User: The target is a putative zinc-finger domain-containing protein from Pasteurellaceae: MHCRQATRIISDSHERPLTLQEKVGLRLHLVTCPHCRNFKQNCGKLSQLMKEFAKNSKNKKAEVLSFRTNIASSIPLLKK

The starting design is a 74-residue minibinder: SEEEEAEAAEFLAEAERERERIKRMARNGGREAREMAKLFLQMTKMIKQGPVMPTKAMLRKLRALMKFLAALLD

Predicted starting complex, target first:
Amino acid sequence: MHCRQATRIISDSHERPLTLQEKVGLRLHLVTCPHCRNFKQNCGKLSQLMKEFAKNSKNKKAEVLSFRTNIASSIPLLKK
Amino acid sequence: SEEEEAEAAEFLAEAERERERIKRMARNGGREAREMAKLFLQMTKMIKQGPVMPTKAMLRKLRALMKFLAALLD
Repeated sequence: MHCRQATRIISDSHERPLTLQEKVGLRLHLVTCPHCRNFKQNCGKLSQLMKEFAKNSKNKKAEVLSFRTNIASSIPLLKK
Repeated sequence: SEEEEAEAAEFLAEAERERERIKRMARNGGREAREMAKLFLQMTKMIKQGPVMPTKAMLRKLRALMKFLAALLD
């Protein structure tokens, strides 16, 4: 299993269940590859952060953040 | 695929334009902003240096993080 394949499988794991073959192959690759272990960790942090963004837009704490988010959403990336 | 490679290249170009601002946040921002900025910079570095092939979903998440960090800087 190559690093490109491993990192794609890591990314896909947040979108769909992995097959047994993918799970086993990925686990073996992660034993020998610090690069892919780091990617897996960062990929997980990113997914958790996106869940927190969605949660904050629904929660009571989101009232404070939605005040700032309303300001941020009115400043699109229009400047070039 | 060619589409995924093209999308990754476009993302990296956008990230490069924001790189200096996000680097400043990684050094000088508040605790959560520093962690988000470091995460963004680490992920873009991994994609740029290869051999990482992110999915469209991953790039969408990274673009959302980049836009959020850019809004904090304004």

Where do they meet?

Reply: On a helical face of the target. The binder's second and third helices cover target Phe39, Leu46, Leu49, Met50 and Phe53, while the loop between them runs past target Arg4, Thr7 and His35. All structures and binding effects discussed here are predicted by computation, not measured in a laboratory.

User: What do the binder mutations P51F, L62G and A64F do in the first round?

Reply: Binder Pro51 rests on target Cys3 and His35 and shares a backbone hydrogen bond with Arg4. Binder Leu62 meets target Leu46, and Ala64 grazes target Met50. Together the mutations are expected to hurt, so the starting design stays. The variant cannot be placed reliably. Glycine may destabilize the helix, but no single mutation can be blamed.

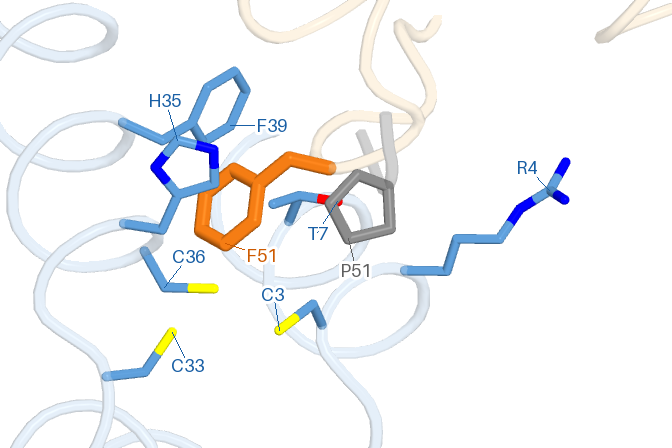
P51F is overlaid on the earlier pose near target Cys3, Arg4 and His35, with the old side chain gray, the new one orange and target residues blue. Only one of the repeated predictions is pictured each time, with dashes for its possible hydrogen bonds; the text goes by what most predictions agree on, which may be fewer bonds.

User: What about M43H?

Reply: Met43, in the binder's second helix, lies against target Phe39 and Asn42. Histidine is computed to be unfavorable and is dropped. It keeps only the Asn42 contact, and the binder loop loses a hydrogen bond to target Thr7. A polar ring probably fits this partly greasy spot less well than flexible methionine.

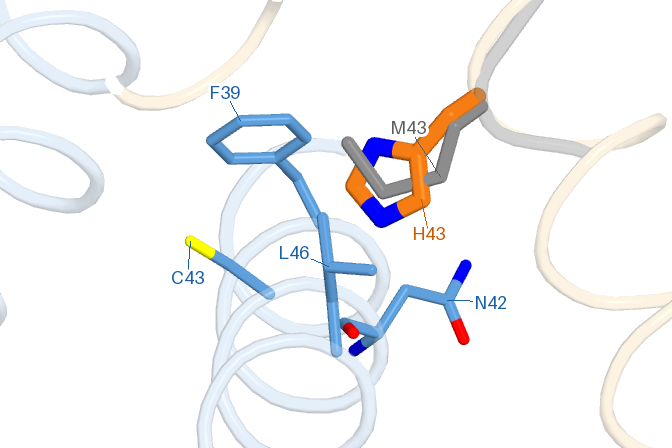
M43H is shown beside target Phe39, Asn42, Cys43 and Leu46.

User: And E4D, L65V and F68L together?

Reply: Glu4, in the binder's first helix, forms a salt bridge with target Arg8. In the third helix, Leu65 covers target Leu46 and Leu49, and Phe68 meets target Phe53. This variant is expected to be a weaker binder and is set aside. The salt bridge and Phe53 contact survive, but Val65 hardly reaches target Leu46. Thinner packing may contribute, though contacts also come and go elsewhere.

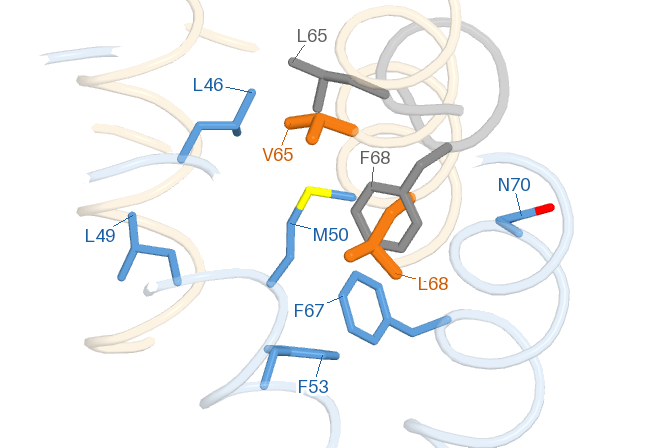
F68L and L65V face target Leu46, Leu49, Phe53 and Phe67.

User: How does K61Y fare?

Reply: Lys61, in the binder's third helix, lies across target Leu46 and Met50, hydrogen-bonds to Ser47 and pairs with Glu15. Tyrosine is expected to hurt, so lysine stays. The ring preserves the packing but neither polar interaction, suggesting that lysine's greasy stem and charged tip are useful in combination.

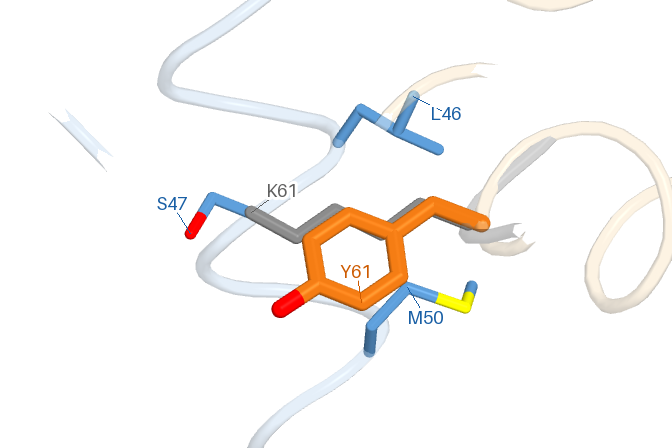
K61Y appears with target Leu46, Ser47 and Met50.

User: What if E5Q, Q42M and K61N are combined?

Reply: Besides Lys61, this replaces binder Glu5, which brushes target Arg4, and binder Gln42, which hydrogen-bonds to target Asn42. The combination is computed to be unfavorable and is not kept. Gln5 has no lasting contact, Met42 only skims target Asn42, and Asn61 retains packing alone. The lost polar interactions are a plausible shared cause.

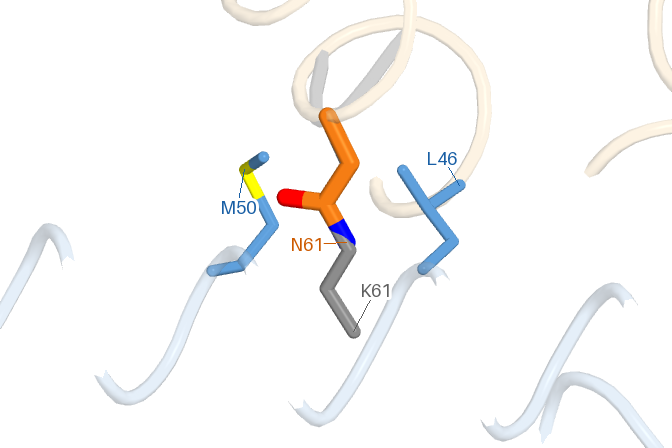
K61N is drawn against target Leu46 and Met50.

User: And E5D alone?

Reply: Binder Glu5 has just that glancing contact with target Arg4. The mutation is computed to be neutral, leaving the starting design in place. Aspartate grazes the same residue, so this first-helix position seems peripheral.

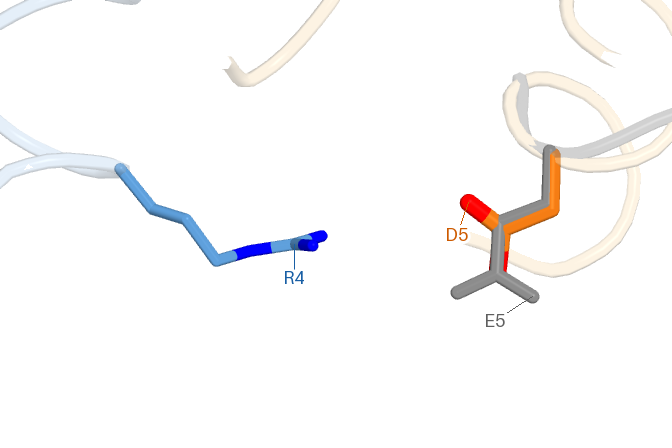
E5D is shown near target Arg4.

User: What happens with P54M?

Reply: Pro54 sits in the binder loop without a consistent target partner. Methionine is expected to help, and this becomes the best design so far. Met54 reaches target Phe39, while binder Met43 trades that ring for target Cys43 and Leu46. The loop also gains a backbone hydrogen bond to target Arg8, although binder Lys61 loses its salt bridge. Extra hydrophobic coverage and a less constrained backbone probably outweigh that loss.

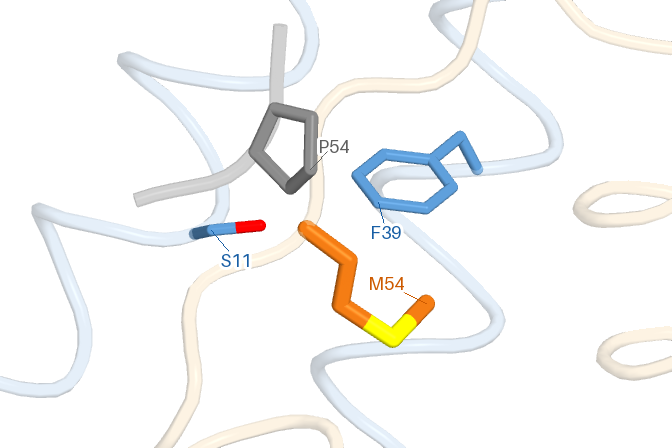
P54M is shown with target Ser11 and Phe39.

User: With Met54 in place, what does L39S do?

Reply: Leu39, in the binder's second helix, nestles among target Asn42, Lys45 and Leu46. The serine variant is expected to be a much weaker binder and is discarded. Serine hydrogen-bonds to target Asn42 but gives up the packing, and binder Met43 loses target Leu46. A small polar group apparently cannot replace leucine's nonpolar bulk.

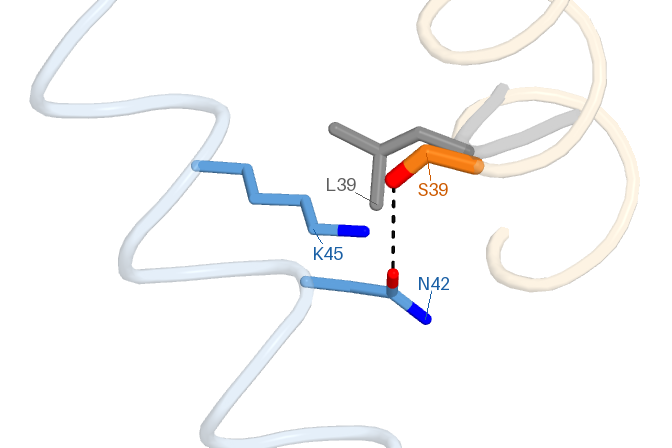
L39S appears beside target Asn42 and Lys45.

User: How about M36L?

Reply: Binder Met36, a turn earlier, touches target Leu49 and Phe53. Leucine is expected to make little difference and is not adopted. It keeps only Leu49, while binder Lys61 regains its salt bridge and binder Phe68 reaches target Phe67. These shifts may cancel out.

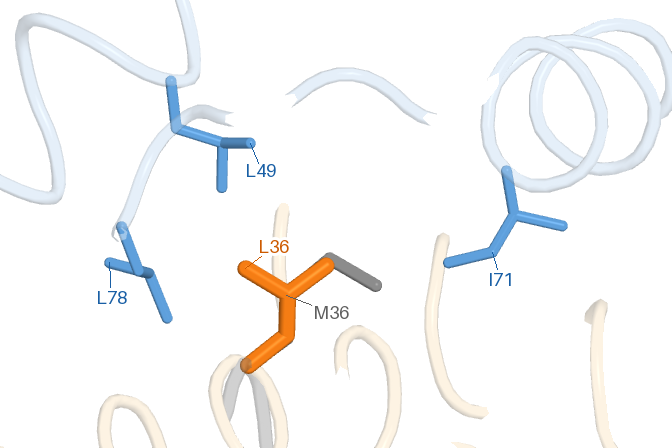
M36L is drawn with target Leu49, Ile71 and Leu78.

User: And M46T?

Reply: Binder Met46, farther along that helix, leans on target Phe39. The mutation is computed to be roughly neutral, so methionine remains. Threonine only brushes target His35 and Phe39. Perhaps that is tolerated because binder Met54 also covers Phe39.

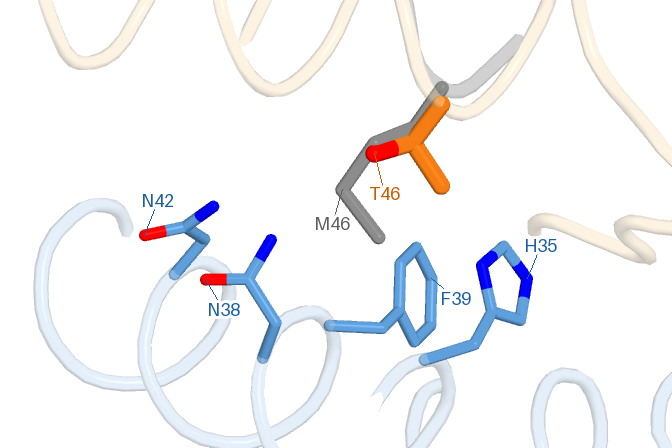
M46T is shown near target His35, Asn38, Phe39 and Asn42.

User: What does the round with M53N show?

Reply: Met53, in the binder loop, lies along target Arg4 and Arg8, with its backbone hydrogen-bonded to Thr7, Arg8 and Ser11. Asparagine is computed to be favorable and joins P54M in the best design so far. It still contacts both arginines and adds a side-chain hydrogen bond to target Arg8, while binder Thr55 takes over the bonding to target Ser11. An amide likely suits this polar stretch better.

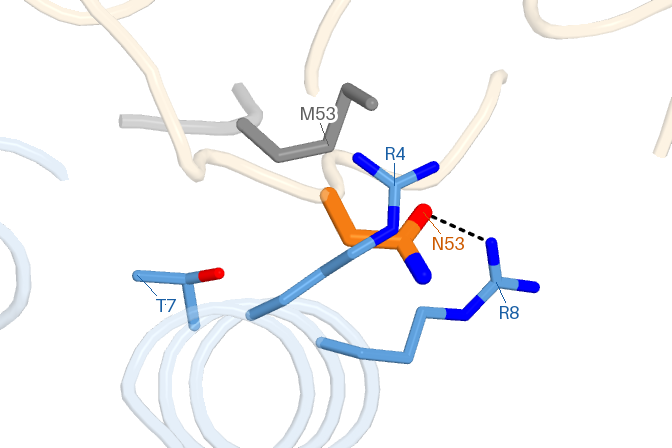
M53N faces target Arg4, Thr7 and Arg8.

User: What about T55K on that design?

Reply: Thr55, in the binder loop, tucks among target Arg8, Ser11, Asp12 and Glu15, hydrogen-bonding to Ser11 and Glu15. Lysine is expected to hurt greatly and is rejected. The binder adopts a different pose, in which Lys55 finds no stable partner. Despite the nearby acids, there is probably too little room for a long side chain.

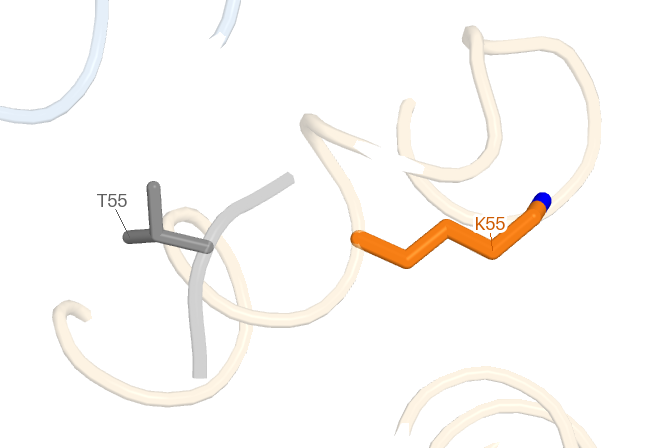
T55K is shown with the old binder laid onto the new pose and no target residue close enough to draw.

User: And A71E?

Reply: Ala71, near the end of the binder's third helix, has no regular contact with the target. Glutamate is expected to neither help nor hurt, so alanine stays. It just grazes target Arg68, apparently too loosely for the opposite charges to matter.

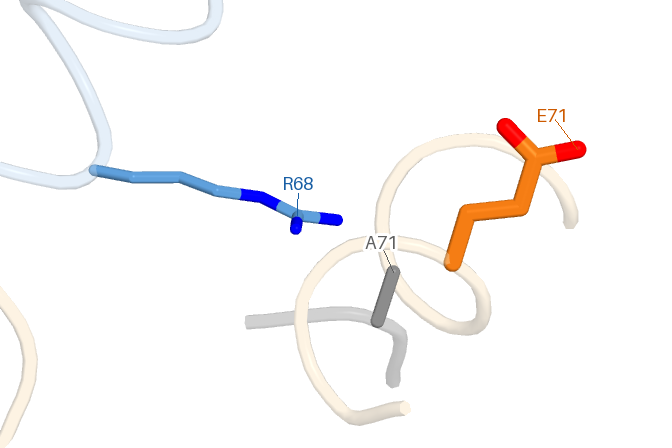
A71E appears near target Arg68.

User: What about A71W?

Reply: This replaces the same unengaged alanine, and it too is computed to be neutral and left out. Tryptophan does lie against target Arg68, which suggests that added contact at this edge is worth little.

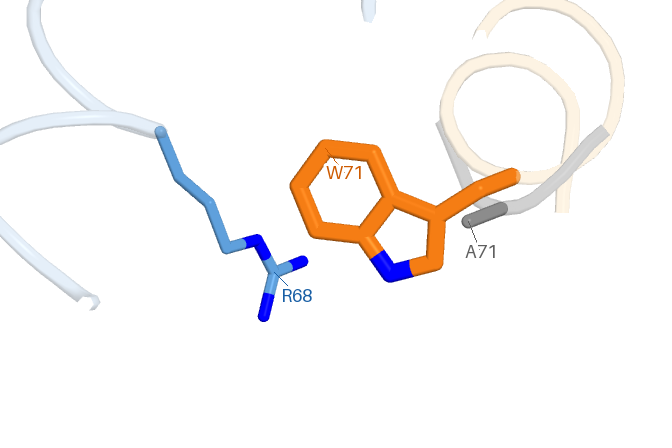
A71W is drawn beside target Arg68.

User: How does T55Q fare?

Reply: Binder Thr55 again starts in its niche, bonded to target Ser11 and Glu15. Glutamine is computed to be strongly unfavorable, so threonine is retained. The pose shifts, and although the backbone bond to Ser11 and packing against Glu15 persist, the side-chain hydrogen bonds vanish. Binder Asn53 and Lys61 lose hydrogen bonds too. Both longer replacements point to a snug site suited to threonine's short, hydroxyl-bearing side chain.

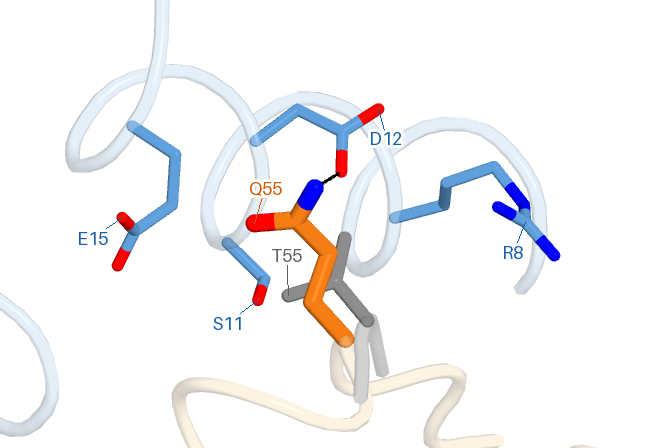
T55Q is shown with target Arg8, Ser11, Asp12 and Glu15.

User: What about V52Q, K61F and F68T together?

Reply: Binder Val52 touches target Phe39, Lys61 engages target Leu46, Ser47 and Met50, and Phe68 meets target Phe53. The variant is expected to be a far weaker binder and goes no further. Its placement is too uncertain to read contacts from. Making hydrophobic positions polar while removing lysine's charge could be responsible, but the effects cannot be separated.

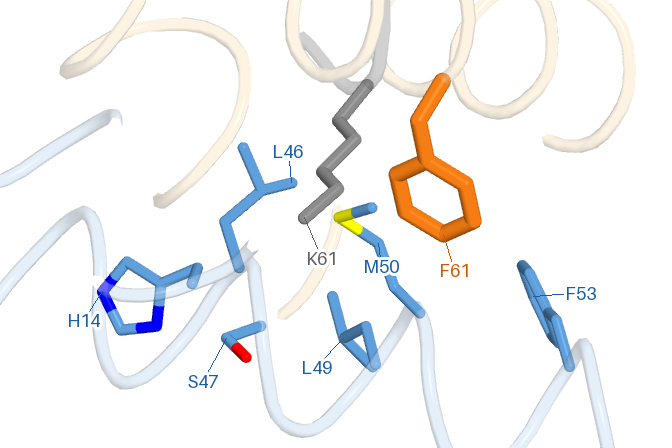
K61F is drawn near target Leu46, Ser47, Met50 and Phe53.

User: And M36Q, P51M and A57R together?

Reply: In the best design so far, binder Met36 contacts target Leu49 and Ile71, Pro51 rests on target Arg4, and Ala57 in the third helix touches target Glu15. This set is expected to help, and all three are carried forward. Gln36 keeps target Leu49, and Arg57 lies against target Glu15 without a salt bridge. Met51 meets target His35 through both packing and a backbone hydrogen bond, and binder Gln42 bonds to target Asn42 again. The added bonds may explain the gain, though no mutation can be credited alone.

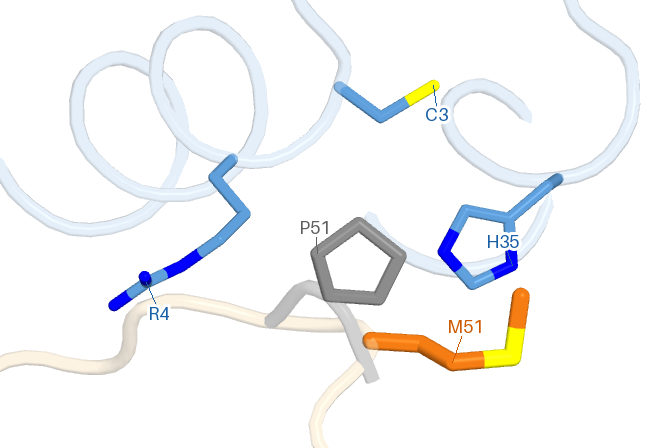
P51M appears with target Cys3, Arg4 and His35.

User: What does M43F do from there?

Reply: Binder Met43 now sits against target Asn42, Cys43 and Leu46. Phenylalanine is computed to be unfavorable, so methionine stays. The ring keeps those partners and adds target Phe39, while binder Met46 loses target Asn38. The contacts do not clearly explain the result, but as with histidine, a rigid ring may fit less comfortably than a flexible chain.

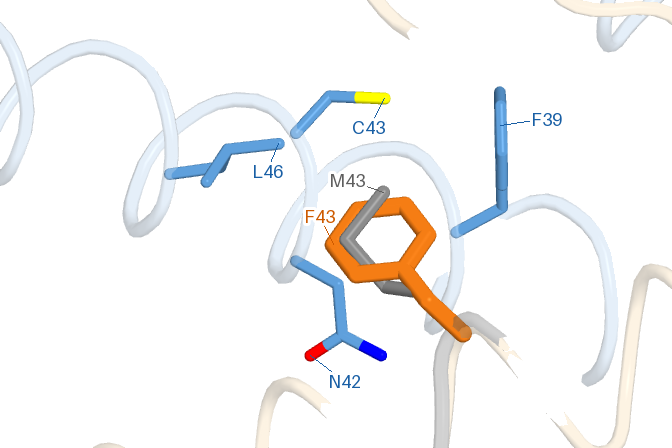
M43F is shown among target Phe39, Asn42, Cys43 and Leu46.

User: Which design is best overall?

Reply: The one carrying M36Q, P51M, M53N, P54M and A57R, which is expected to be a much stronger binder than the start and has a confidently predicted interface: SEEEEAEAAEFLAEAERERERIKRMARNGGREAREQAKLFLQMTKMIKQGMVNMTKRMLRKLRALMKFLAALLD

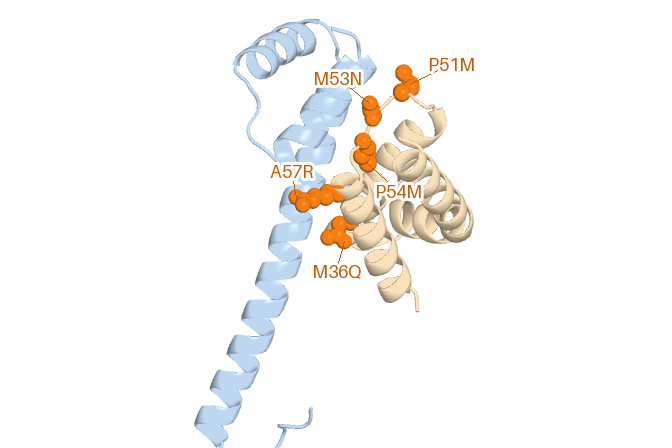
The final complex shows the target in pale blue and the binder in pale orange, with side chains that differ from the start as orange spheres.

User: What does this target want from a binder?

Reply: The predictions favor a binder loop that matches the polar stretch from target Arg4 to Glu15. That means an amide at binder position 53 for target Arg8, a compact threonine at 55 for target Ser11 and Glu15, and between them a methionine reaching target Phe39.

On the binder helices, they favor leucine at 39 and flexible methionine at 43 around target Asn42 and Leu46, plus lysine at 61 to combine packing with a hydrogen bond to target Ser47. Keeping binder Val52, Leu62, Leu65 and Phe68 also looks sensible, as does adopting Gln36, Met51 and Arg57, though that evidence comes only from grouped mutations.

The single mutations at binder positions 5, 36, 46 and 71 are computed to change little. The predictions argue against rings at 43 or 61, and most strongly against a small polar residue at 39 or a long side chain at 55.